Antibody Fv variants against a Microbacteriaceae XRE family regulator

The target is an XRE family transcriptional regulator from Microbacteriaceae, possibly a single domain of it. Its site combines an arginine-rich helix, a short polar loop and neighbouring helical surface with acidic and small nonpolar side chains.

Target sequence: MPEPSSEASRILGDRLRRRRRQLSLNQEAVAHRAGLNVSNYARIERGHGNPTFHTLIRLAAVLGLEPGELMSGFSAEHLPEPRGGPETVLIRRLR

Starting Fv: VH: QVQLVQSGAEVKKPGASVKVSCKAFGYTFTDYEIHWVRQAPGQGLEWVGWIDPKDGLSRYAQKFQGRVTMTRDTSISTAYMELSRLRSDDTAVYYCARFVDGEIENYFDYWGQGTMVTVSS VL: DIQMTQSPSSVSASVGDRVTIACQASQSIRKYLNWYQQRPGKAPQLLIYKASNLASGVPSRFSGSGSGTDFTLTINSLQPEDFATYYCQQAFKMPYTFGGGTKLEIK

Computed backbone of the complex, before any changes:
Amino acid sequence: MPEPSSEASRILGDRLRRRRRQLSLNQEAVAHRAGLNVSNYARIERGHGNPTFHTLIRLAAVLGLEPGELMSGFSAEHLPEPRGGPETVLIRRLR
Amino acid sequence: QVQLVQSGAEVKKPGASVKVSCKAFGYTFTDYEIHWVRQAPGQGLEWVGWIDPKDGLSRYAQKFQGRVTMTRDTSISTAYMELSRLRSDDTAVYYCARFVDGEIENYFDYWGQGTMVTVSS
Amino acid sequence: DIQMTQSPSSVSASVGDRVTIACQASQSIRKYLNWYQQRPGKAPQLLIYKASNLASGVPSRFSGSGSGTDFTLTINSLQPEDFATYYCQQAFKMPYTFGGGTKLEIK
């Protein structure tokens, strides 16, 4: 099985699965209600991919969550380093 | 080499409780749900409920609500089902089974050997 | 709850025969139907999932079909090891429910 795209993608997928199972839903039920095909939703749950902002809002609505609940606790350290190296990730702090 | 190994047979009186264990081998215990299914002698299969070993989330069939508790201990890869206020019609073999929750996969792929629970006066 | 009705409750057949077992759901379960084989004194084993997909290691003489409410398990050219009890199970909506079983006996 392919590894998650990032730590952020893995965490998001876990949150989606946990909430879906709390509601006793299979993946097709969530995908259908969110206007996604099941294969695309399954990839998101496995932590593979980077869903759009609109997709996140739709998923939150289907799962009875505020979008902020899906996004809480993330930071840039949950992302892989960009190709230009670590300095492209952080804005230099000015005091 | 996936294997689920259950605790041994139990004989109980009406009104007692029983706790059955299910130890997992050969896979990452927290990656799969554990479901419990029972089979009364000479009868079919009946779903009792499930637990997610990762965080302990559980759901039970309505007929067992209030009498069953499912727990787990991730340090020893073991799931538990406790059934209280036993009555004679709870006599059954109790199975744990690993549940695969995926895109098209929604099934029990590995089962424990079963635990016979006999409730008699 | 979704009720699953299997027929027949038992069938007698000979090695080499073709056997068909039916399963009916009380409401549409789309293709969320699994088949399990249970040998005497043993736990069930998965045969078919999502109506028609063979589980790993299951011989091709087993096949499943159906959608909605009506499903069929077919065993072509029965072998001695196929004499067991067969259960259908819906995985559409909790509580998951099983058919009453079909006992396949040697003639």

All structures and binding effects here come from computation, not measurement. HC and LC mark the antibody's heavy and light chains, each numbered sequentially. Every variant is built on and compared with the reference, the best design so far, initially the starting Fv.

HC p.Trp50Gln, p.Lys54Tyr and p.Asp101Tyr with LC p.Ala91Ser are predicted to impair binding severely. In the reference, HC Trp50 lies against target Arg21 and HC Asp101 forms salt bridges with target Arg17 and Arg20, while the other two positions make only glancing contact. Losing that aromatic face and negative charge may be responsible, but the variant has no reliable pose to inspect.

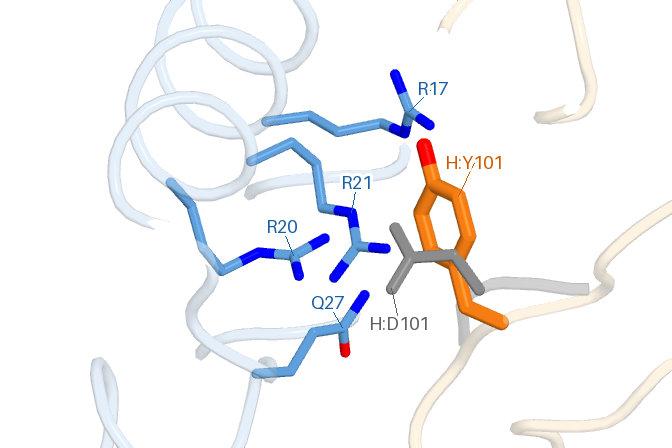
HC p.Asp101Tyr overlaid on the reference pose near target Arg17, Arg20, Arg21 and Gln27, with the old side chain gray, the new orange and target residues blue. The close-ups each come from a single predicted structure, whose polar contacts are dashed; the text goes by what most predictions agree on, which may be fewer bonds.

With HC p.Asp101Glu and LC p.Tyr32Gln, predicted binding is weaker. The longer HC Glu101 keeps both salt bridges but stops packing against target Arg21. LC Gln32 still hydrogen-bonds to target Glu28, without the ring's packing against target Asn26 and Glu28. Preserving polar bonds seems insufficient when the fit around them loosens.

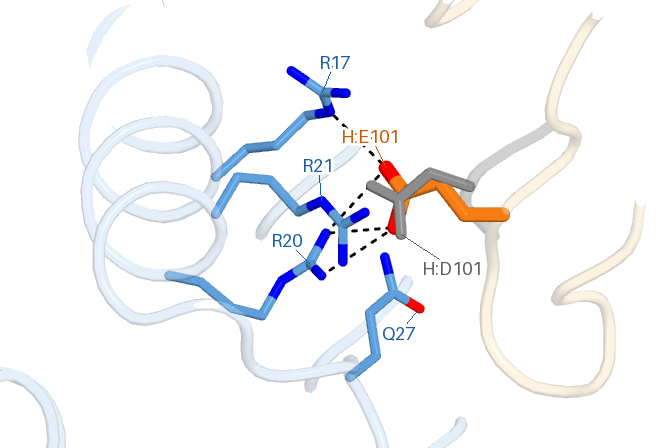
HC p.Asp101Glu beside target Arg17, Arg20, Arg21 and Gln27.

Pairing HC p.Glu103Pro with LC p.Met94Glu is predicted to stabilize the complex. Where methionine only grazes the target, LC Glu94 makes a salt bridge to target Arg21 and a hydrogen bond to target Ser24. HC Pro103 stays against target Val38 and Ala42, giving up contact with target Ser39 and a backbone hydrogen bond to target Gln27. The new charge pair, and perhaps a stiffer CDR-H3 loop, apparently outweigh these losses and the lost bridges from HC Glu33 and Asp101 to target Arg17. Both mutations enter the reference.

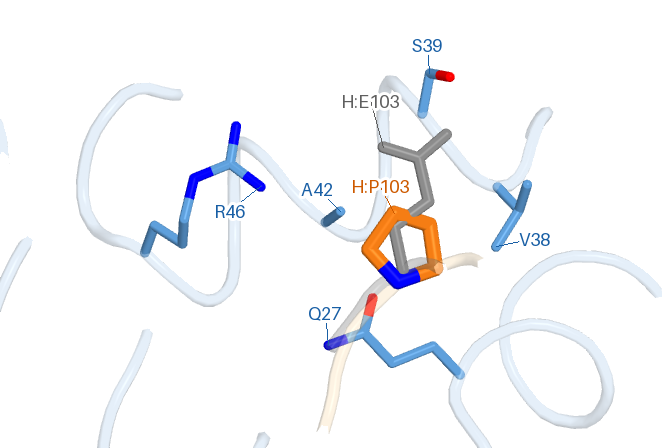
HC p.Glu103Pro with target Gln27, Val38, Ser39, Ala42 and Arg46.

The reversion HC p.Pro103Glu, together with LC p.Ile29Val, p.Arg30Ser and p.Ala55Gln, weakens predicted binding. HC Glu103 recovers its earlier contacts and the bridges to target Arg17 return, but LC Ser30 cannot replace arginine's salt bridge to target Glu28. LC positions 29 and 55 have no steady contact either way, so the missing charge or proline is the likelier cause.

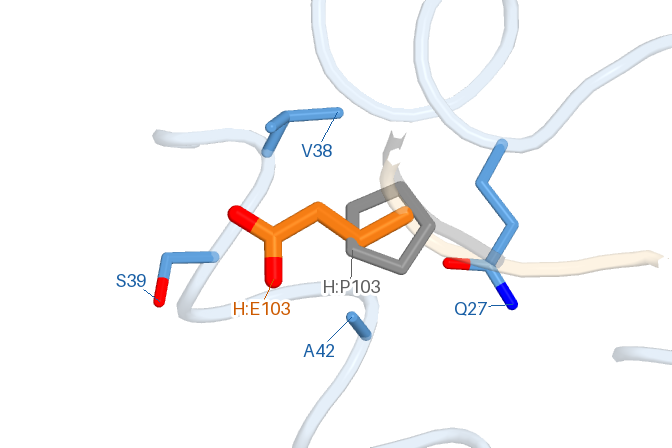
HC p.Pro103Glu with target Gln27, Val38, Ser39 and Ala42.

HC p.Asp55Gln plus LC p.Glu94Leu is predicted to destabilize the complex. HC position 55 trades its salt bridge with target Arg18 for a hydrogen bond. LC Leu94 loses the bridge to target Arg21 and merely brushes target Ser24. Each mutation removes an acid from the arginine-rich helix's surroundings, and either could account for the decline.

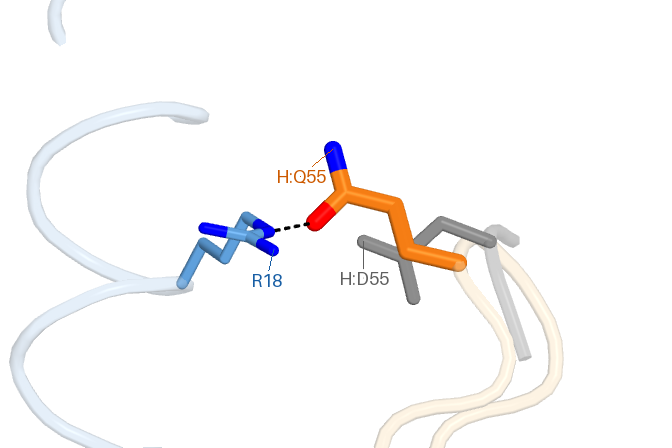
HC p.Asp55Gln next to target Arg18.

Predicted binding is much weaker with HC p.Glu33Asp and LC p.Phe92Leu. The shorter HC Asp33 still pairs with target Arg21 and, like HC Asp101, gains a bridge to target Arg17. LC position 92 only skims target Asn26 before and after. LC Glu94 does lose its bridge to target Arg21, which may matter, but the contacts do not readily explain so large a drop.

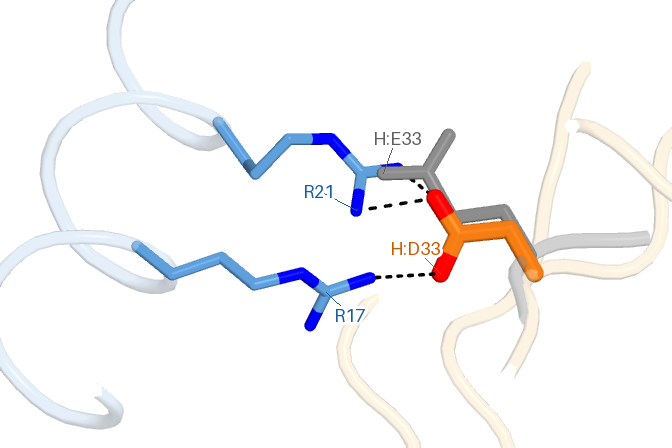
HC p.Glu33Asp near target Arg17 and Arg21.

HC p.Ile104Thr with LC p.Ile29Val, p.Arg30Lys and p.Ala91Ser is predicted to improve binding. The smaller HC Thr104 settles against target Val38, where isoleucine has no steady contact, while HC Pro103 now rests on target Ala42 alone. LC Lys30 preserves the bridge to target Glu28, and LC positions 29 and 91 remain off the interface. Backbone hydrogen bonds appear between HC Asp101 and target Gln27, and between LC Phe92 and target Asn26. This suggests better seating of the loops, though no single mutation can be credited. All four carry forward into the reference.

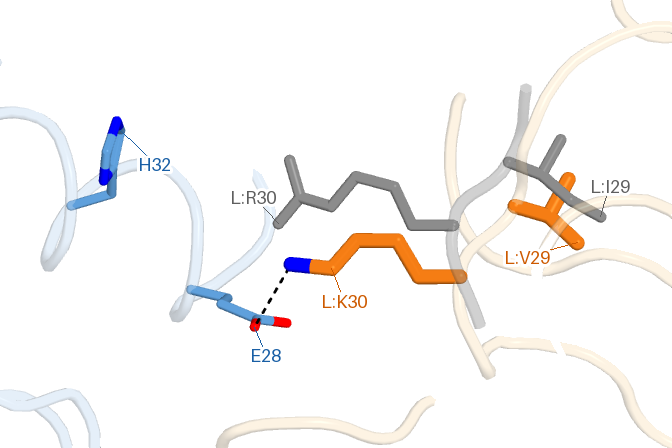
LC p.Arg30Lys and p.Ile29Val with target Glu28 and His32.

Combining HC p.Asp55Gln and LC p.Glu94Gln gives weaker predicted binding. HC Gln55 still lies against target Arg18 and LC Gln94 still hydrogen-bonds to target Ser24, but their salt bridges to target Arg18 and Arg21 are gone. Since the neutral amides stay in contact, charge itself probably matters at one or both positions.

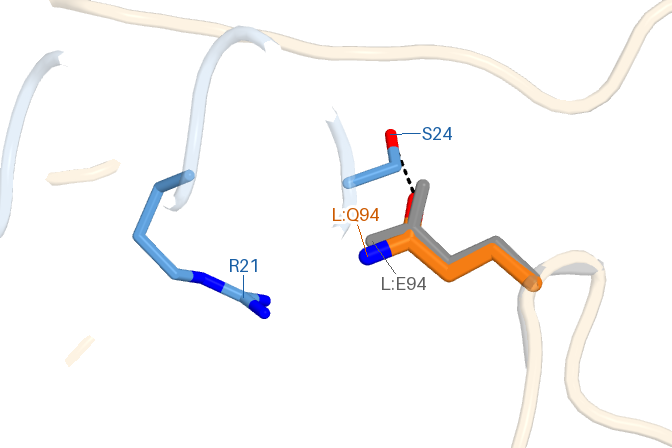
LC p.Glu94Gln beside target Arg21 and Ser24.

A variant carrying HC p.Ser58Thr and p.Pro103Glu with LC p.Lys30Ser and p.Ser91Ala is predicted to destabilize the complex greatly. HC Glu103 touches more of the target than proline does, including hydrogen bonds to target Gln27 and Ser39. However, HC Asp101 loses its bond to target Gln27, HC Thr104 leaves target Val38, and LC position 30 loses its bridge to target Glu28. The other two positions make no steady contact. Glutamate's gains may come at its neighbours' expense, compounding the lost charge pair.

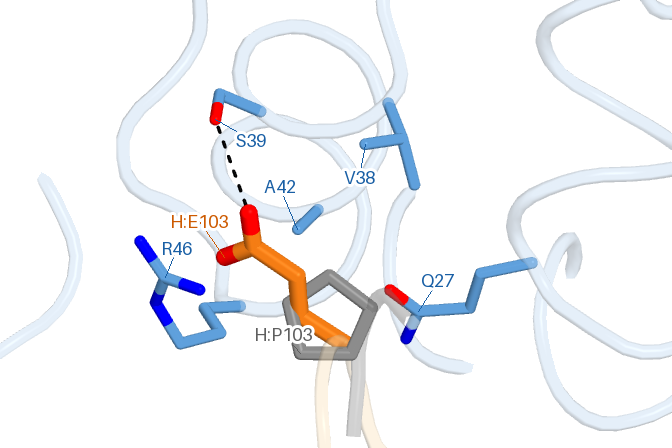
HC p.Pro103Glu among target Gln27, Val38, Ser39, Ala42 and Arg46.

When HC p.Pro103Glu accompanies LC p.Glu94Asp, predicted binding is weaker. Here HC Glu103 simply rests on target Ala42, as proline does. LC Asp94 hydrogen-bonds to target Ser24 but makes no bridge to target Arg21, plausibly because it is one methylene shorter. Losing proline's rigidity may also contribute.

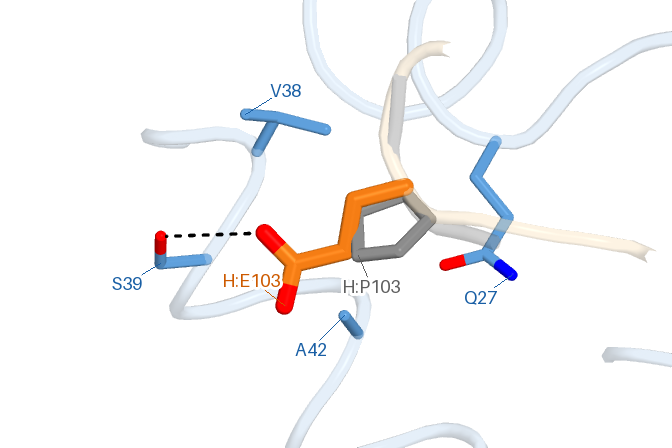
HC p.Pro103Glu near target Gln27, Val38, Ser39 and Ala42.

HC p.Asp101Trp and p.Thr104Arg are predicted to impair binding sharply. They replace the acid that engages target Arg20 and Gln27 and the compact residue against target Val38. The variant cannot be placed with confidence, but extra bulk and a more positive loop would be expected to suit this arginine-rich site poorly.

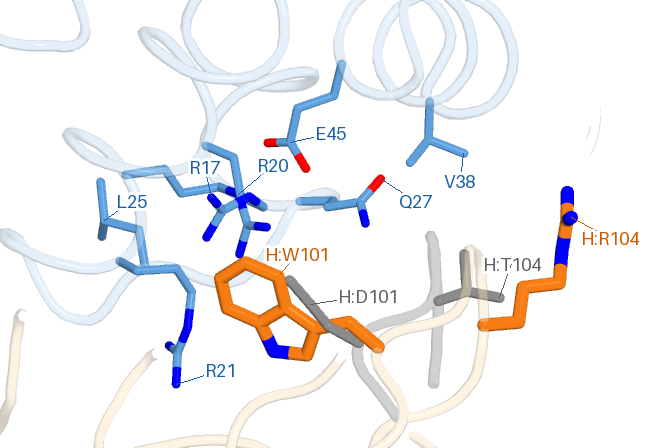
HC p.Asp101Trp and p.Thr104Arg overlaid on the reference pose, with target residues including Arg20, Gln27, Val38 and Glu45.

Introducing HC p.Glu33Gln and p.His35Gln weakens predicted binding. HC Gln33 stays against target Arg21, with a hydrogen bond replacing the salt bridge, and HC position 35 hardly reaches that arginine in either form. The lost charge is the likeliest explanation, and new contacts to the same arginine from HC Phe99 and LC Tyr96 do not appear to compensate.

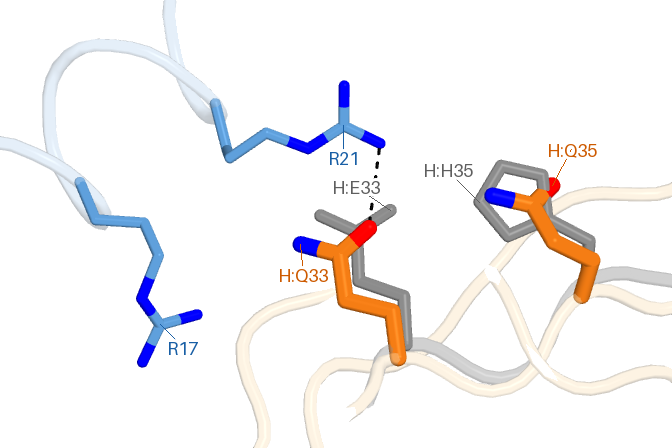
HC p.Glu33Gln and p.His35Gln with target Arg17 and Arg21.

HC p.Asp52Ser and p.Ser58Thr with LC p.Asn53Thr and p.Phe92Asn leave predicted binding essentially unchanged, and the reference stays. The bridges from HC Asp52 to target Arg17 and from LC Lys30 to target Glu28 disappear, as does the backbone bond from LC position 92 to target Asn26. Neither threonine makes steady contact. These bonds may be dispensable here, as the contacts show nothing that offsets their loss.

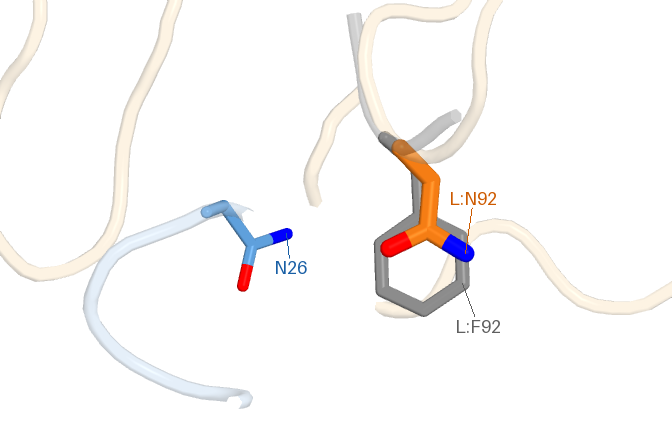
LC p.Phe92Asn next to target Asn26.

With HC p.Leu57Asp, p.Phe99Leu and p.Pro103Gly plus LC p.Lys30Gly, predicted binding is far weaker. In the reference, HC Leu57 nestles against target Arg18, Arg21 and Gln22, and HC Phe99 grazes target Arg21. No dependable pose emerges for the variant. Aspartate presumably sacrifices leucine's nonpolar packing, while the glycines remove the side chains facing target Ala42 and Glu28 and may loosen both loops.

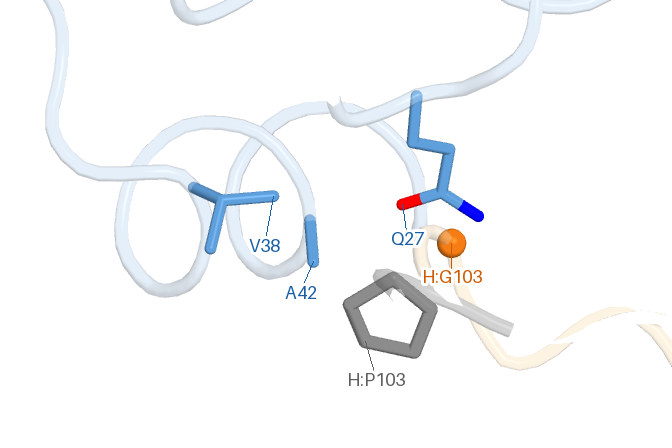
HC p.Pro103Gly overlaid on the reference pose near target Gln27, Val38 and Ala42.

HC p.Leu57Glu, p.Pro103Gly and p.Thr104Ile with LC p.Glu94Gln are predicted to destabilize the complex severely. The pose is again uncertain. The mutations replace the leucine against the arginine-rich helix, the residues against target Ala42 and Val38, and an acid paired with target Arg21. Adding an acid at HC position 57 evidently does not rescue the combination, although the individual effects cannot be separated.

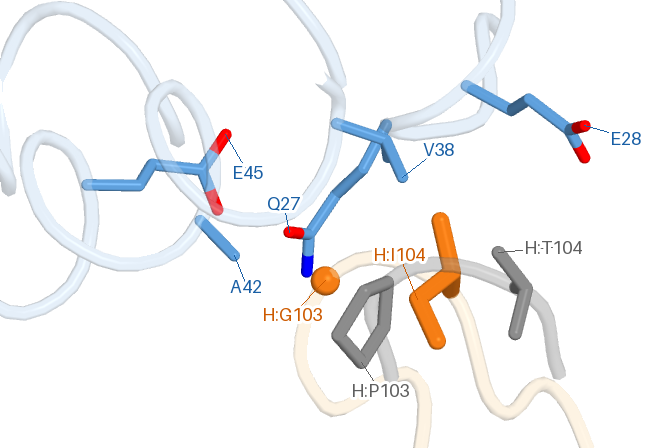
HC p.Pro103Gly and p.Thr104Ile overlaid on the reference pose near target Gln27, Glu28, Val38, Ala42 and Glu45.

The best design overall carries HC p.Glu103Pro and p.Ile104Thr with LC p.Ile29Val, p.Arg30Lys, p.Ala91Ser and p.Met94Glu. Its interface is confidently modelled, and its predicted binding is much stronger than that of the starting Fv.

Final Fv: VH: QVQLVQSGAEVKKPGASVKVSCKAFGYTFTDYEIHWVRQAPGQGLEWVGWIDPKDGLSRYAQKFQGRVTMTRDTSISTAYMELSRLRSDDTAVYYCARFVDGPTENYFDYWGQGTMVTVSS VL: DIQMTQSPSSVSASVGDRVTIACQASQSVKKYLNWYQQRPGKAPQLLIYKASNLASGVPSRFSGSGSGTDFTLTINSLQPEDFATYYCQQSFKEPYTFGGGTKLEIK

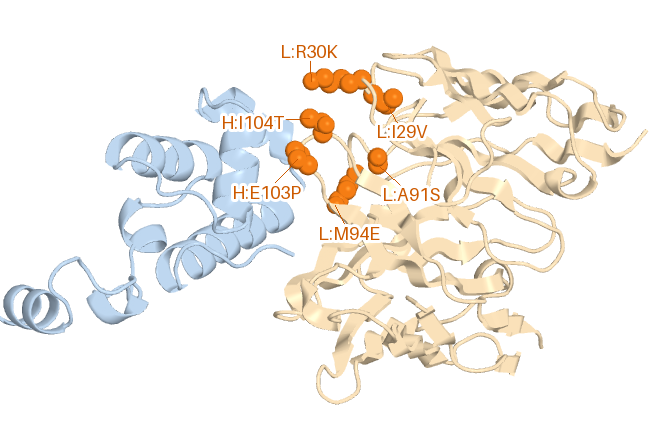
The final complex, with the target pale blue, the Fv pale orange and side chains that differ from the start as orange spheres.

The predictions favor acids facing the target's arginines: HC Glu33 and LC Glu94 at Arg21, HC Asp55 at Arg18 and HC Asp101 at Arg20. Around these they favor aromatic or nonpolar packing, from HC Trp50 and Leu57 on that helix and LC Tyr32 at target Asn26. The preferred CDR-H3 puts rigid HC Pro103 and compact HC Thr104 against target Ala42 and Val38. A basic residue at LC position 30 suits target Glu28, although one variant loses that bridge without evident cost. Because mutations always come in groups, these preferences are inferences. On that basis, the predictions argue against neutralizing those four acids or changing their length, making the packing residues polar, and putting glycine or bulky side chains into the contacting part of CDR-H3.